The target was a bacterial DUF7831 domain-containing protein, possibly a single domain of it.

Target sequence: MFLQQGLMVIKQKMIYRQDLQQNPDKIYLFGDNEERRGLGGQAIQMRGEPNAVGVRTKRRPRLKESDFWTDETFDSNCRLIEEDLAPVRQHLAAGGTVIMPEDGIGTGLAQLAERAPKTYVYLQEAFASLI

Starting nanobody, numbered sequentially along the chain: EVQLVESGGGLVQPGGSLRLSCAASRFTFDDDSMYWVRQAPGKGLEWVSEIDLEGDSTKYPDSVKGRFTISRDNAKNTLYLQMNSLRPEDTAVYYCAADYDDEKLLLRLLREDYRGQGTLVTVSS

In silico complex, binder last:
């Protein structure tokens, strides 16, 4: 039987860059792309901060069809997700706190549930495994 | 060096409308999305809208969806934000941005001496 751990993974409705700067001991997650560029969506608050971790869910920051992941590259998508989650798992194992956007990752600009539903399920299972 | 100049802000009553403009000088945009962001008094920057290069795909946070419409006229290098059904919580300085280079974009958004003036929208009775 698992006892409820403390709130090591916390969903936060409104995340501002000041939150990251005032809580340097916490990791903040945001949806990212393979170029690690752009400030759309969640990235405007988090990109560039040392305690931000981008979890890739798209190829490029823009909105052309070729910029989105699909399940045609499911294996690669999953490997990139796991690469990005490795430091998150290390941080949690050390007793650290991780903050996630309440709206989720891959649910906004990446349209992951719509465009890559198998990858989306994998991502949701990966996040569930962080607890 | 790209310069983006915002205009069209003002004082408006709740329920009113405003149309913001953002004029770019010197460059045509190259495969980049354009953004509107805002900063309410005493708060951090908030993403408000994004539009792709062709103007075919637009995105909004739930706080403005259905009330705000982003558009662009690439022939004029101009970005627009039509704001309807304005609320007091929309009070902010509004800025436009383009994704030319993440370092330059972060500098423009994070440092006051690079960010420019923006355009002030005040929604009050």
């Amino acid at each position: 039987m698992f006892l409820q751990q403390g709130l090591m993974v916390i969903k936060q409705k409104m995340i501002y860059r000041q939150d990251l700067q005032q809580n340097p001991d916490k990791i903040y997650l945001f949806g990212d792309n393979e170029e690690r560029r752009g400030l759309g969506g969640q990235a405007i608050q988090m990109r560039g901060e040392p305690n931000a971790v981008g979890v890739r869910t798209k190829r490029r920051p823009r909105l052309k069809e070729s910029d989105f992941w699909t399940d045609e590259t499911f294996d690669s998508n999953c490997r990139l997700i796991e690469e990005d989650l490795a430091p998150v798992r290390q941080h949690l194992a050390a007793g650290g706190t991780v903050i996630m956007p309440e709206d989720g990752i891959g649910t906004g600009l990446a349209q992951l549930a719509e465009r890559a539903p198998k990858t989306y399920v994998y991502l949701q299972e990966a996040f569930a495994s962080l607890i | 060096e790209v310069q983006l100049v915002e205009s069209g802000g003002g004082l408006v009553q709740p329920g009113g409308s405003l149309r913001l403009s953002c004029a770019a000088s010197r460059f045509t945009f190259d495969d980049d999305s354009m953004y509107w962001v805002r900063q309410a008094p005493g708060k951090g920057l908030e993403w408000v809208s994004e539009i792709d290069l062709e103007g075919d795909s637009t995105k909004y946070p739930d706080s403005v969806k259905g009330r705000f419409t982003i558009s662009r006229d690439n022939a004029k290098n101009t970005l627009y934000l039509q704001m309807n059904s304005l609320r007091p919580e929309d009070t902010a300085v509004y800025y436009c941005a383009a994704d030319y280079d993440d370092e330059k974009l972060l500098l423009r958004l994070l440092r006051e001496d690079y960010r420019g003036q923006g355009t002030l929208v005040t929604v009050s009775s």

All structures and binding outcomes here were computed, and none was measured.

The first design swapped serine 57 to valine in the binder's CDR2, where the serine lay against target Leu63. By the model it was more likely to bind than the start, and it became the incumbent, the base for further swaps. Valine kept the contact, probably offering the leucine a better nonpolar partner. The binder's framework also reached target Tyr16 and Met14.

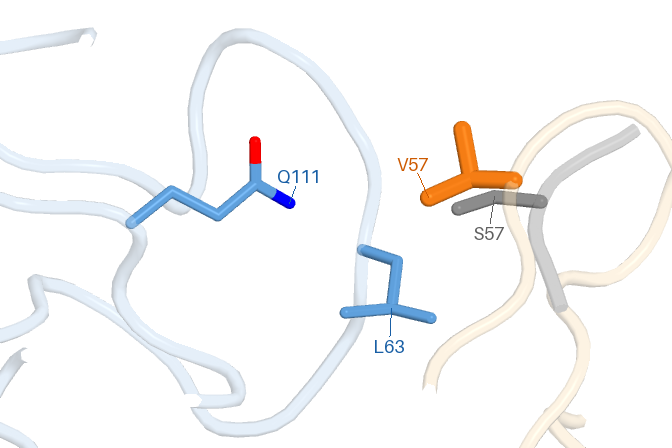
Serine 57 to valine beside target Leu63 and Gln111, with the old side chain gray, the new one orange and target residues blue. Here and below, any dashes link polar atoms that lie close in one sampled model; a bond that most other predictions lack is treated as absent in the text.

Leucine 105 to glycine removed a CDR3 side chain that rested on target Leu39. The model rated this design less likely to bind than the incumbent. Glycine made no lasting contact and the binder shifted, losing target Tyr16 and Met14, which suggested that a side chain here helped set its orientation.

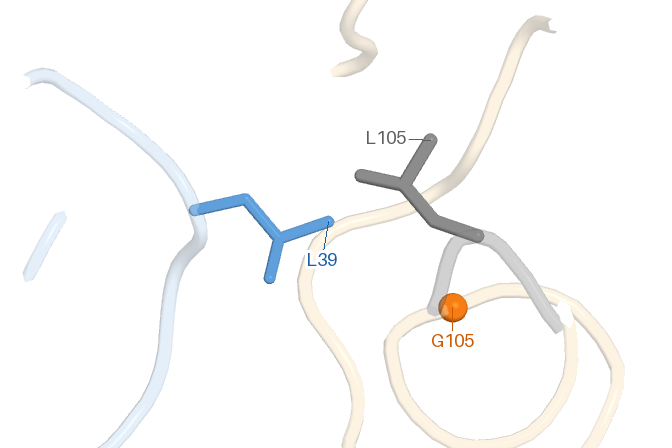
Leucine 105 to glycine, with target Leu39.

One design combined serine 33 to aspartate, aspartate 99 to glycine and leucine 106 to phenylalanine. In CDR1, Ser33 had grazed target Arg62 and Leu63; in CDR3, Asp99 had a backbone hydrogen bond with Arg62, and Leu106 met target Leu39. Binding was predicted to be more likely, and all three swaps were kept. Asp33 hydrogen-bonded to the Leu63 backbone and lay against Arg62, while Gly99 lost its contact and Phe106 only brushed Leu39. The new bond plausibly helped, although no swap was tested alone.

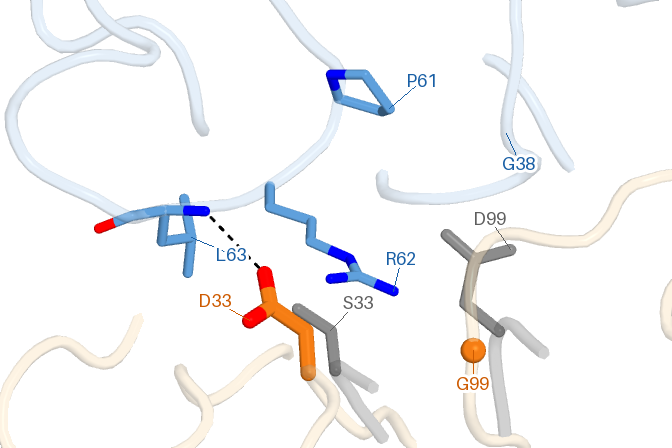
Serine 33 to aspartate and aspartate 99 to glycine, with target Gly38, Pro61, Arg62 and Leu63.

Aspartate 33 to glutamine, tyrosine 35 to histidine and leucine 105 to glutamate came next. Asp33 had engaged target Arg62 and Leu63, Tyr35 in CDR1 had covered target Leu39 and Gly40, and Leu105 had shared Leu39. This design was far less likely to bind, by the model, and could not be placed reliably. More polar groups around Leu39 or loss of the aspartate could have been responsible.

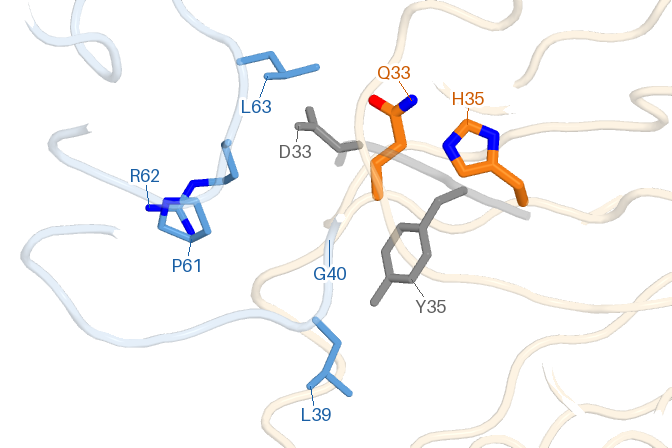
Aspartate 33 to glutamine and tyrosine 35 to histidine, near target Leu39, Gly40, Arg62 and Leu63.

In CDR2, lysine 59 to glycine removed a side chain lying along target Gly108, Leu109 and Gln111. The model judged the result more likely to bind, making it the incumbent. Glycine only skimmed target Leu109, so added contact did not explain the gain. A long, charged chain may have been costly beside that leucine.

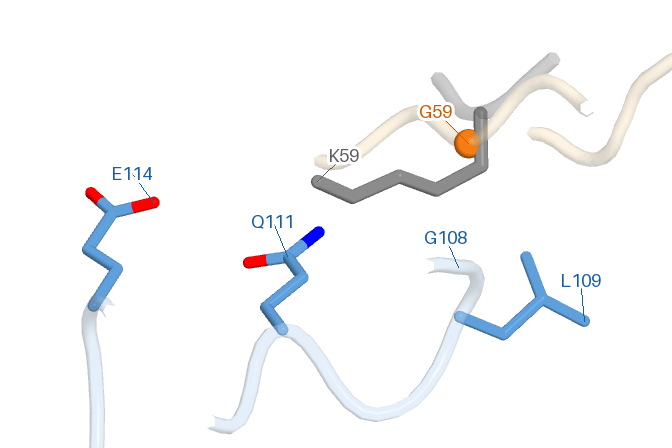
Lysine 59 to glycine, with target Gly108, Leu109, Gln111 and Glu114.

Valine 57 to threonine put a hydroxyl on a side chain touching target Leu63. Predicted binding was about as likely as before, and valine stayed. Threonine held the same contact, suggesting that a compact, branched shape was enough.

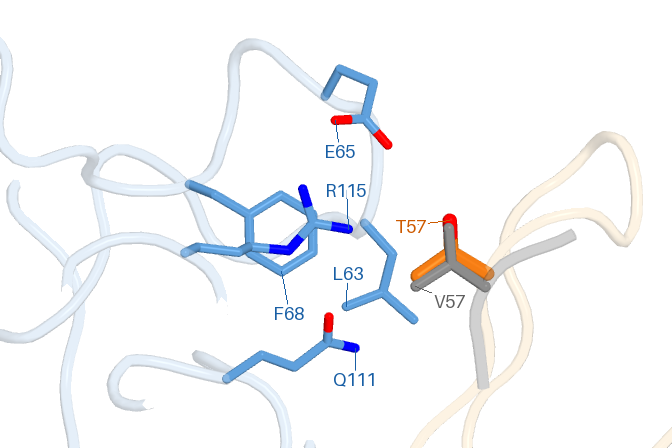
Valine 57 to threonine, near target Leu63, Phe68 and Gln111.

Glycine 59 to asparagine was paired with phenylalanine 106 to histidine. The glycine had lightly touched target Leu109, and the phenylalanine had by now settled against target Leu39. The pair left the binder far less likely to bind in the model. No dependable pose emerged; both swaps put polar groups near leucines, a possible cause.

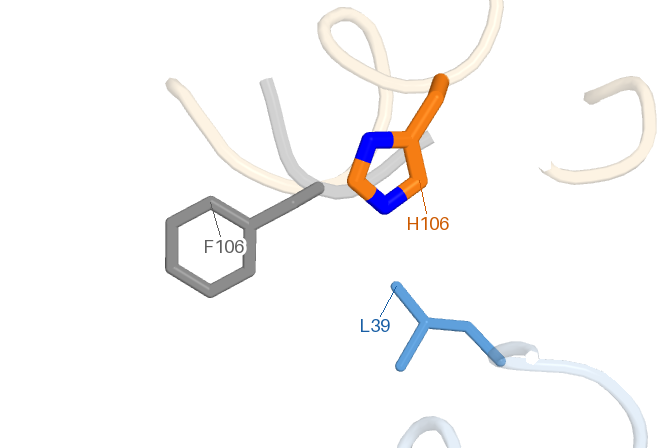
Phenylalanine 106 to histidine beside target Leu39, with the variant laid onto the earlier pose.

Isoleucine 51 to phenylalanine enlarged a CDR2 residue with only marginal contact to target Leu63. The model found binding far less likely and gave no trustworthy arrangement. So slight a contact did not explain this, but the ring may have disturbed the nanobody's own packing beneath CDR2.

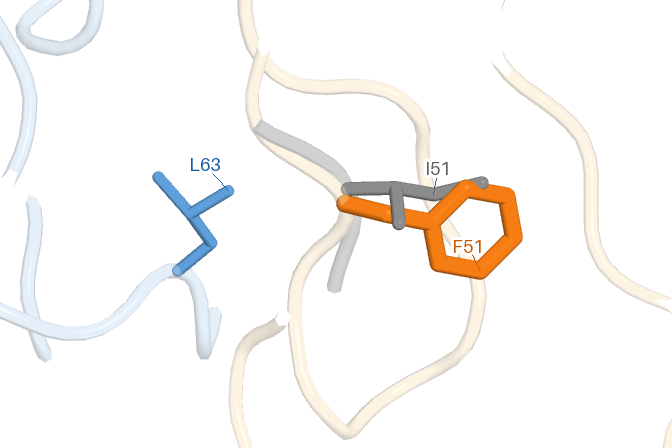
Isoleucine 51 to phenylalanine near target Leu63, overlaid on the earlier pose.

Aspartate 52 to leucine and phenylalanine 106 to valine changed a CDR2 contact with target Leu63 and a CDR3 contact with target Leu39. The design was computed to be far less likely to bind, and its position was uncertain. The aspartate may have supported its loop's shape, or valine may have been too short to cover Leu39.

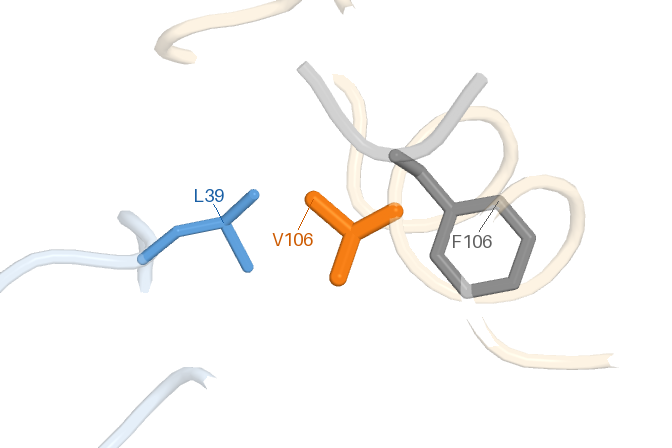
Phenylalanine 106 to valine, with target Leu39.

Another design carried aspartate 33 to proline, valine 57 to aspartate and aspartate 102 to leucine. Asp33 had bonded to the backbone of target Leu63, which Val57 also touched, while Asp102 in CDR3 had a salt bridge to target Arg37 and a hydrogen bond to the target's Gly38 backbone. By the model, binding became far less likely. The binder moved, Pro33 only grazed target Arg62, Asp57 met target Leu63 and Lys64, and Leu102 found no stable partner. Losing several polar links at once probably contributed.

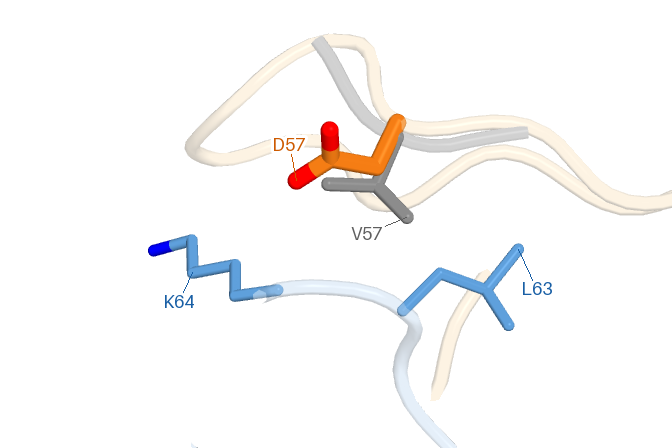
Valine 57 to aspartate beside target Leu63 and Lys64, with the old binder laid onto the new pose.

Aspartate 32 to glycine removed a CDR1 side chain that formed a salt bridge with target Arg62. The model considered this design about equally likely to bind, so the incumbent stood. Glycine scarcely reached Arg62, but neighboring binder Asp31 gained a backbone hydrogen bond to it, perhaps compensating.

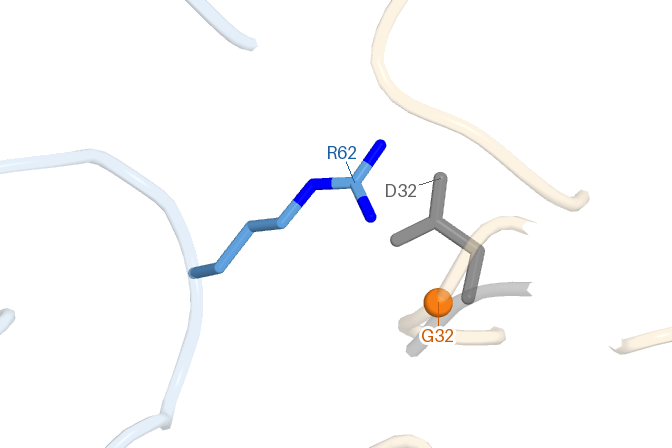
Aspartate 32 to glycine, with target Arg62.

Tyrosine 35 to phenylalanine, glutamate 50 to phenylalanine and valine 57 to isoleucine were made together. Tyr35 had rested on target Gly40, Glu50 in CDR2 on target Leu63 and Leu109, and Val57 on Leu63. The prediction made this design far less likely to bind, with no reliable placement. Extra bulk may have crowded the leucines, though the lost tyrosine hydroxyl could also have mattered.

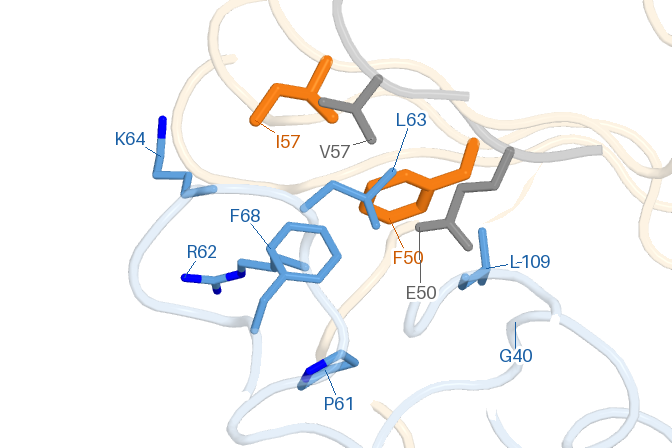
Glutamate 50 to phenylalanine and valine 57 to isoleucine, near target Leu63, Phe68 and Leu109.

Tyrosine 100 to glycine took away a CDR3 ring that just reached target Arg62. Binding was far less likely, according to the model. Glycine brushed target Gly38 and Pro61, and binder Asp101 gained a backbone hydrogen bond with target Arg37 but approached the like-charged target Glu35. A more flexible loop may have rearranged unfavorably.

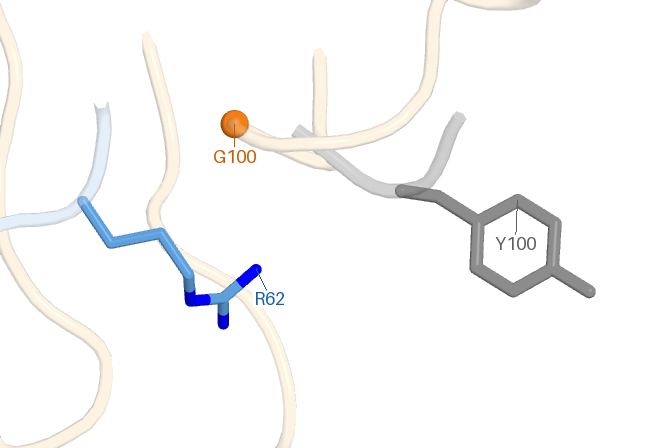
Tyrosine 100 to glycine near target Arg62, with the old binder laid onto the new pose.

Tyrosine 100 to glutamine came with leucine 105 to methionine, at positions then in light contact with target Arg62 and Leu39, respectively. More likely to bind by the model, this design became the incumbent. Gln100 remained peripheral, whereas Met105 lay more fully against Leu39. Methionine's flexible reach was a plausible reason, though the swaps were not separated.

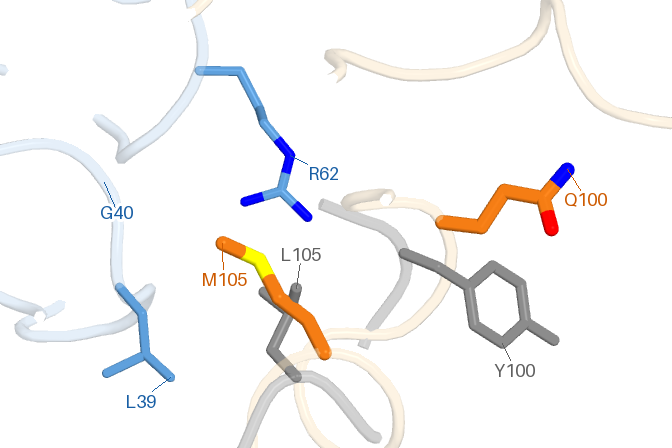
Tyrosine 100 to glutamine and leucine 105 to methionine, with target Leu39, Gly40 and Arg62.

Glutamine 100 to threonine and leucine 109 to isoleucine altered CDR3 residues that, respectively, skimmed target Arg62 and leaned on target Ile44. The model rated the design less likely to bind. Both contacts survived, but binder Asp32 and Asp33 no longer lay against Arg62. Branching near the backbone may have nudged the loops.

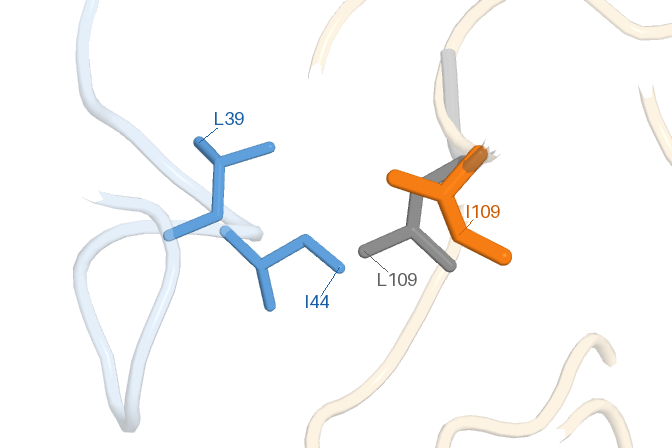
Binder leucine 109 to isoleucine, with target Leu39 and Ile44.

Aspartate 102 to serine neutralized a residue that now formed salt bridges with target Arg37 and Arg62. That made predicted binding less likely. Serine held no steady contact, and CDR1 lost packing against target Arg62 and Gly40. The negative charge probably helped secure this basic patch.

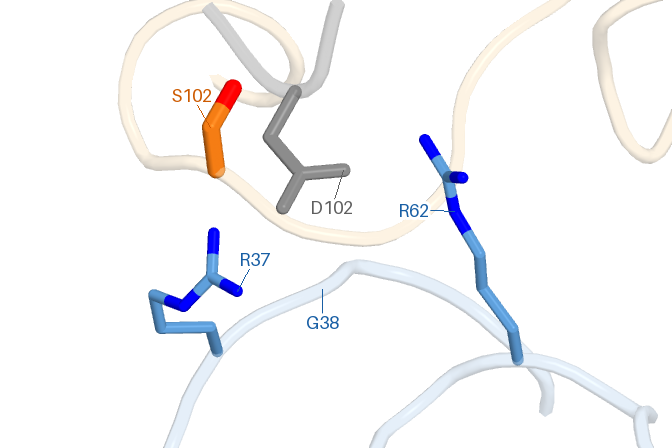
Aspartate 102 to serine, with target Arg37, Gly38 and Arg62.

Glycine 59 to leucine accompanied leucine 110 to methionine. The glycine had grazed target Leu109, while Leu110 in CDR3 sat on target Leu39. This design was less likely to bind, by the model. Leu59 reached target Leu63, Leu109 and Gln111, and Met110 met target Arg17 instead of Leu39. Bulk at 59 or the lost Leu39 contact may have outweighed the added packing.

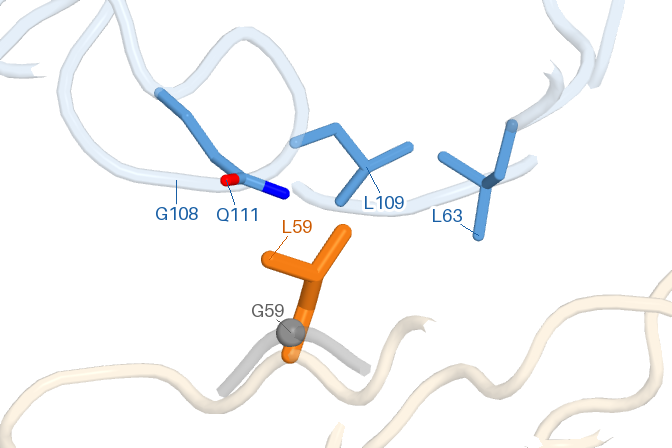
Glycine 59 to leucine, with target Leu63, Gly108, Leu109 and Gln111.

Tyrosine 35 to glutamine and valine 57 to tryptophan replaced residues lying on target Gly40 and Leu63, respectively. The model judged binding less likely. Gln35 hydrogen-bonded to the target's Leu39 backbone, and Trp57 spread across target Leu63, Gly108, Leu109 and Gln111, while binder Asp32 lost its packing on target Arg62. The new contacts may not have made up for losing the ring over Gly40.

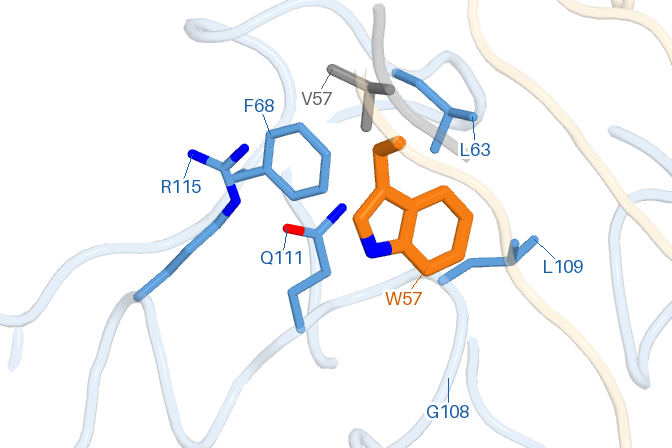
Valine 57 to tryptophan, near target Leu63, Gly108, Leu109 and Gln111.

The best design overall was the one that introduced Gln100 and Met105, also carrying Asp33, Val57, Gly59, Gly99 and Phe106. By the model it was far more likely to bind than the start, with a confidently predicted interface.

Final sequence: EVQLVESGGGLVQPGGSLRLSCAASRFTFDDDDMYWVRQAPGKGLEWVSEIDLEGDVTGYPDSVKGRFTISRDNAKNTLYLQMNSLRPEDTAVYYCAAGQDDEKMFLRLLREDYRGQGTLVTVSS

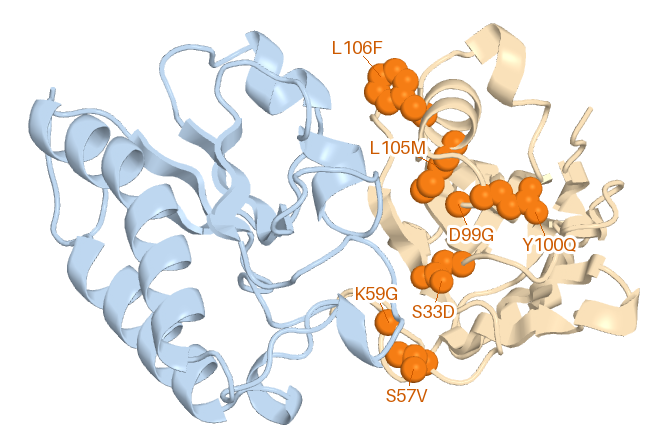
The final complex, with the target pale blue, the binder pale orange and side chains that differ from the start as orange spheres.

The predictions favored acidic binder residues facing target Arg37 and Arg62: Asp102 bridged both, Asp33 lay against Arg62 and bonded to the target's Leu63 backbone, and Asp32 was dispensable. They also favored nonpolar cover for target Leu39 from binder Met105, Phe106 and Leu110, with binder Tyr35 over target Gly40 and binder Leu109 on target Ile44. Around target Leu63 and Leu109, the preferred CDR2 had compact valine or threonine at 57 and glycine at 59, retaining Glu50, Ile51 and Asp52. Framework residues 43 to 47, never swapped, extended the interface to target Met14, Tyr16, Gln18, Ile44 and Gln45.

The predictions disfavored glycine at 100 or 105, phenylalanine at 51 and loss of the charge at 102. Combined swaps argued more tentatively against polar residues at 105 or 106 and against bulk at 50, 57 or 59, even where larger side chains touched more of the target.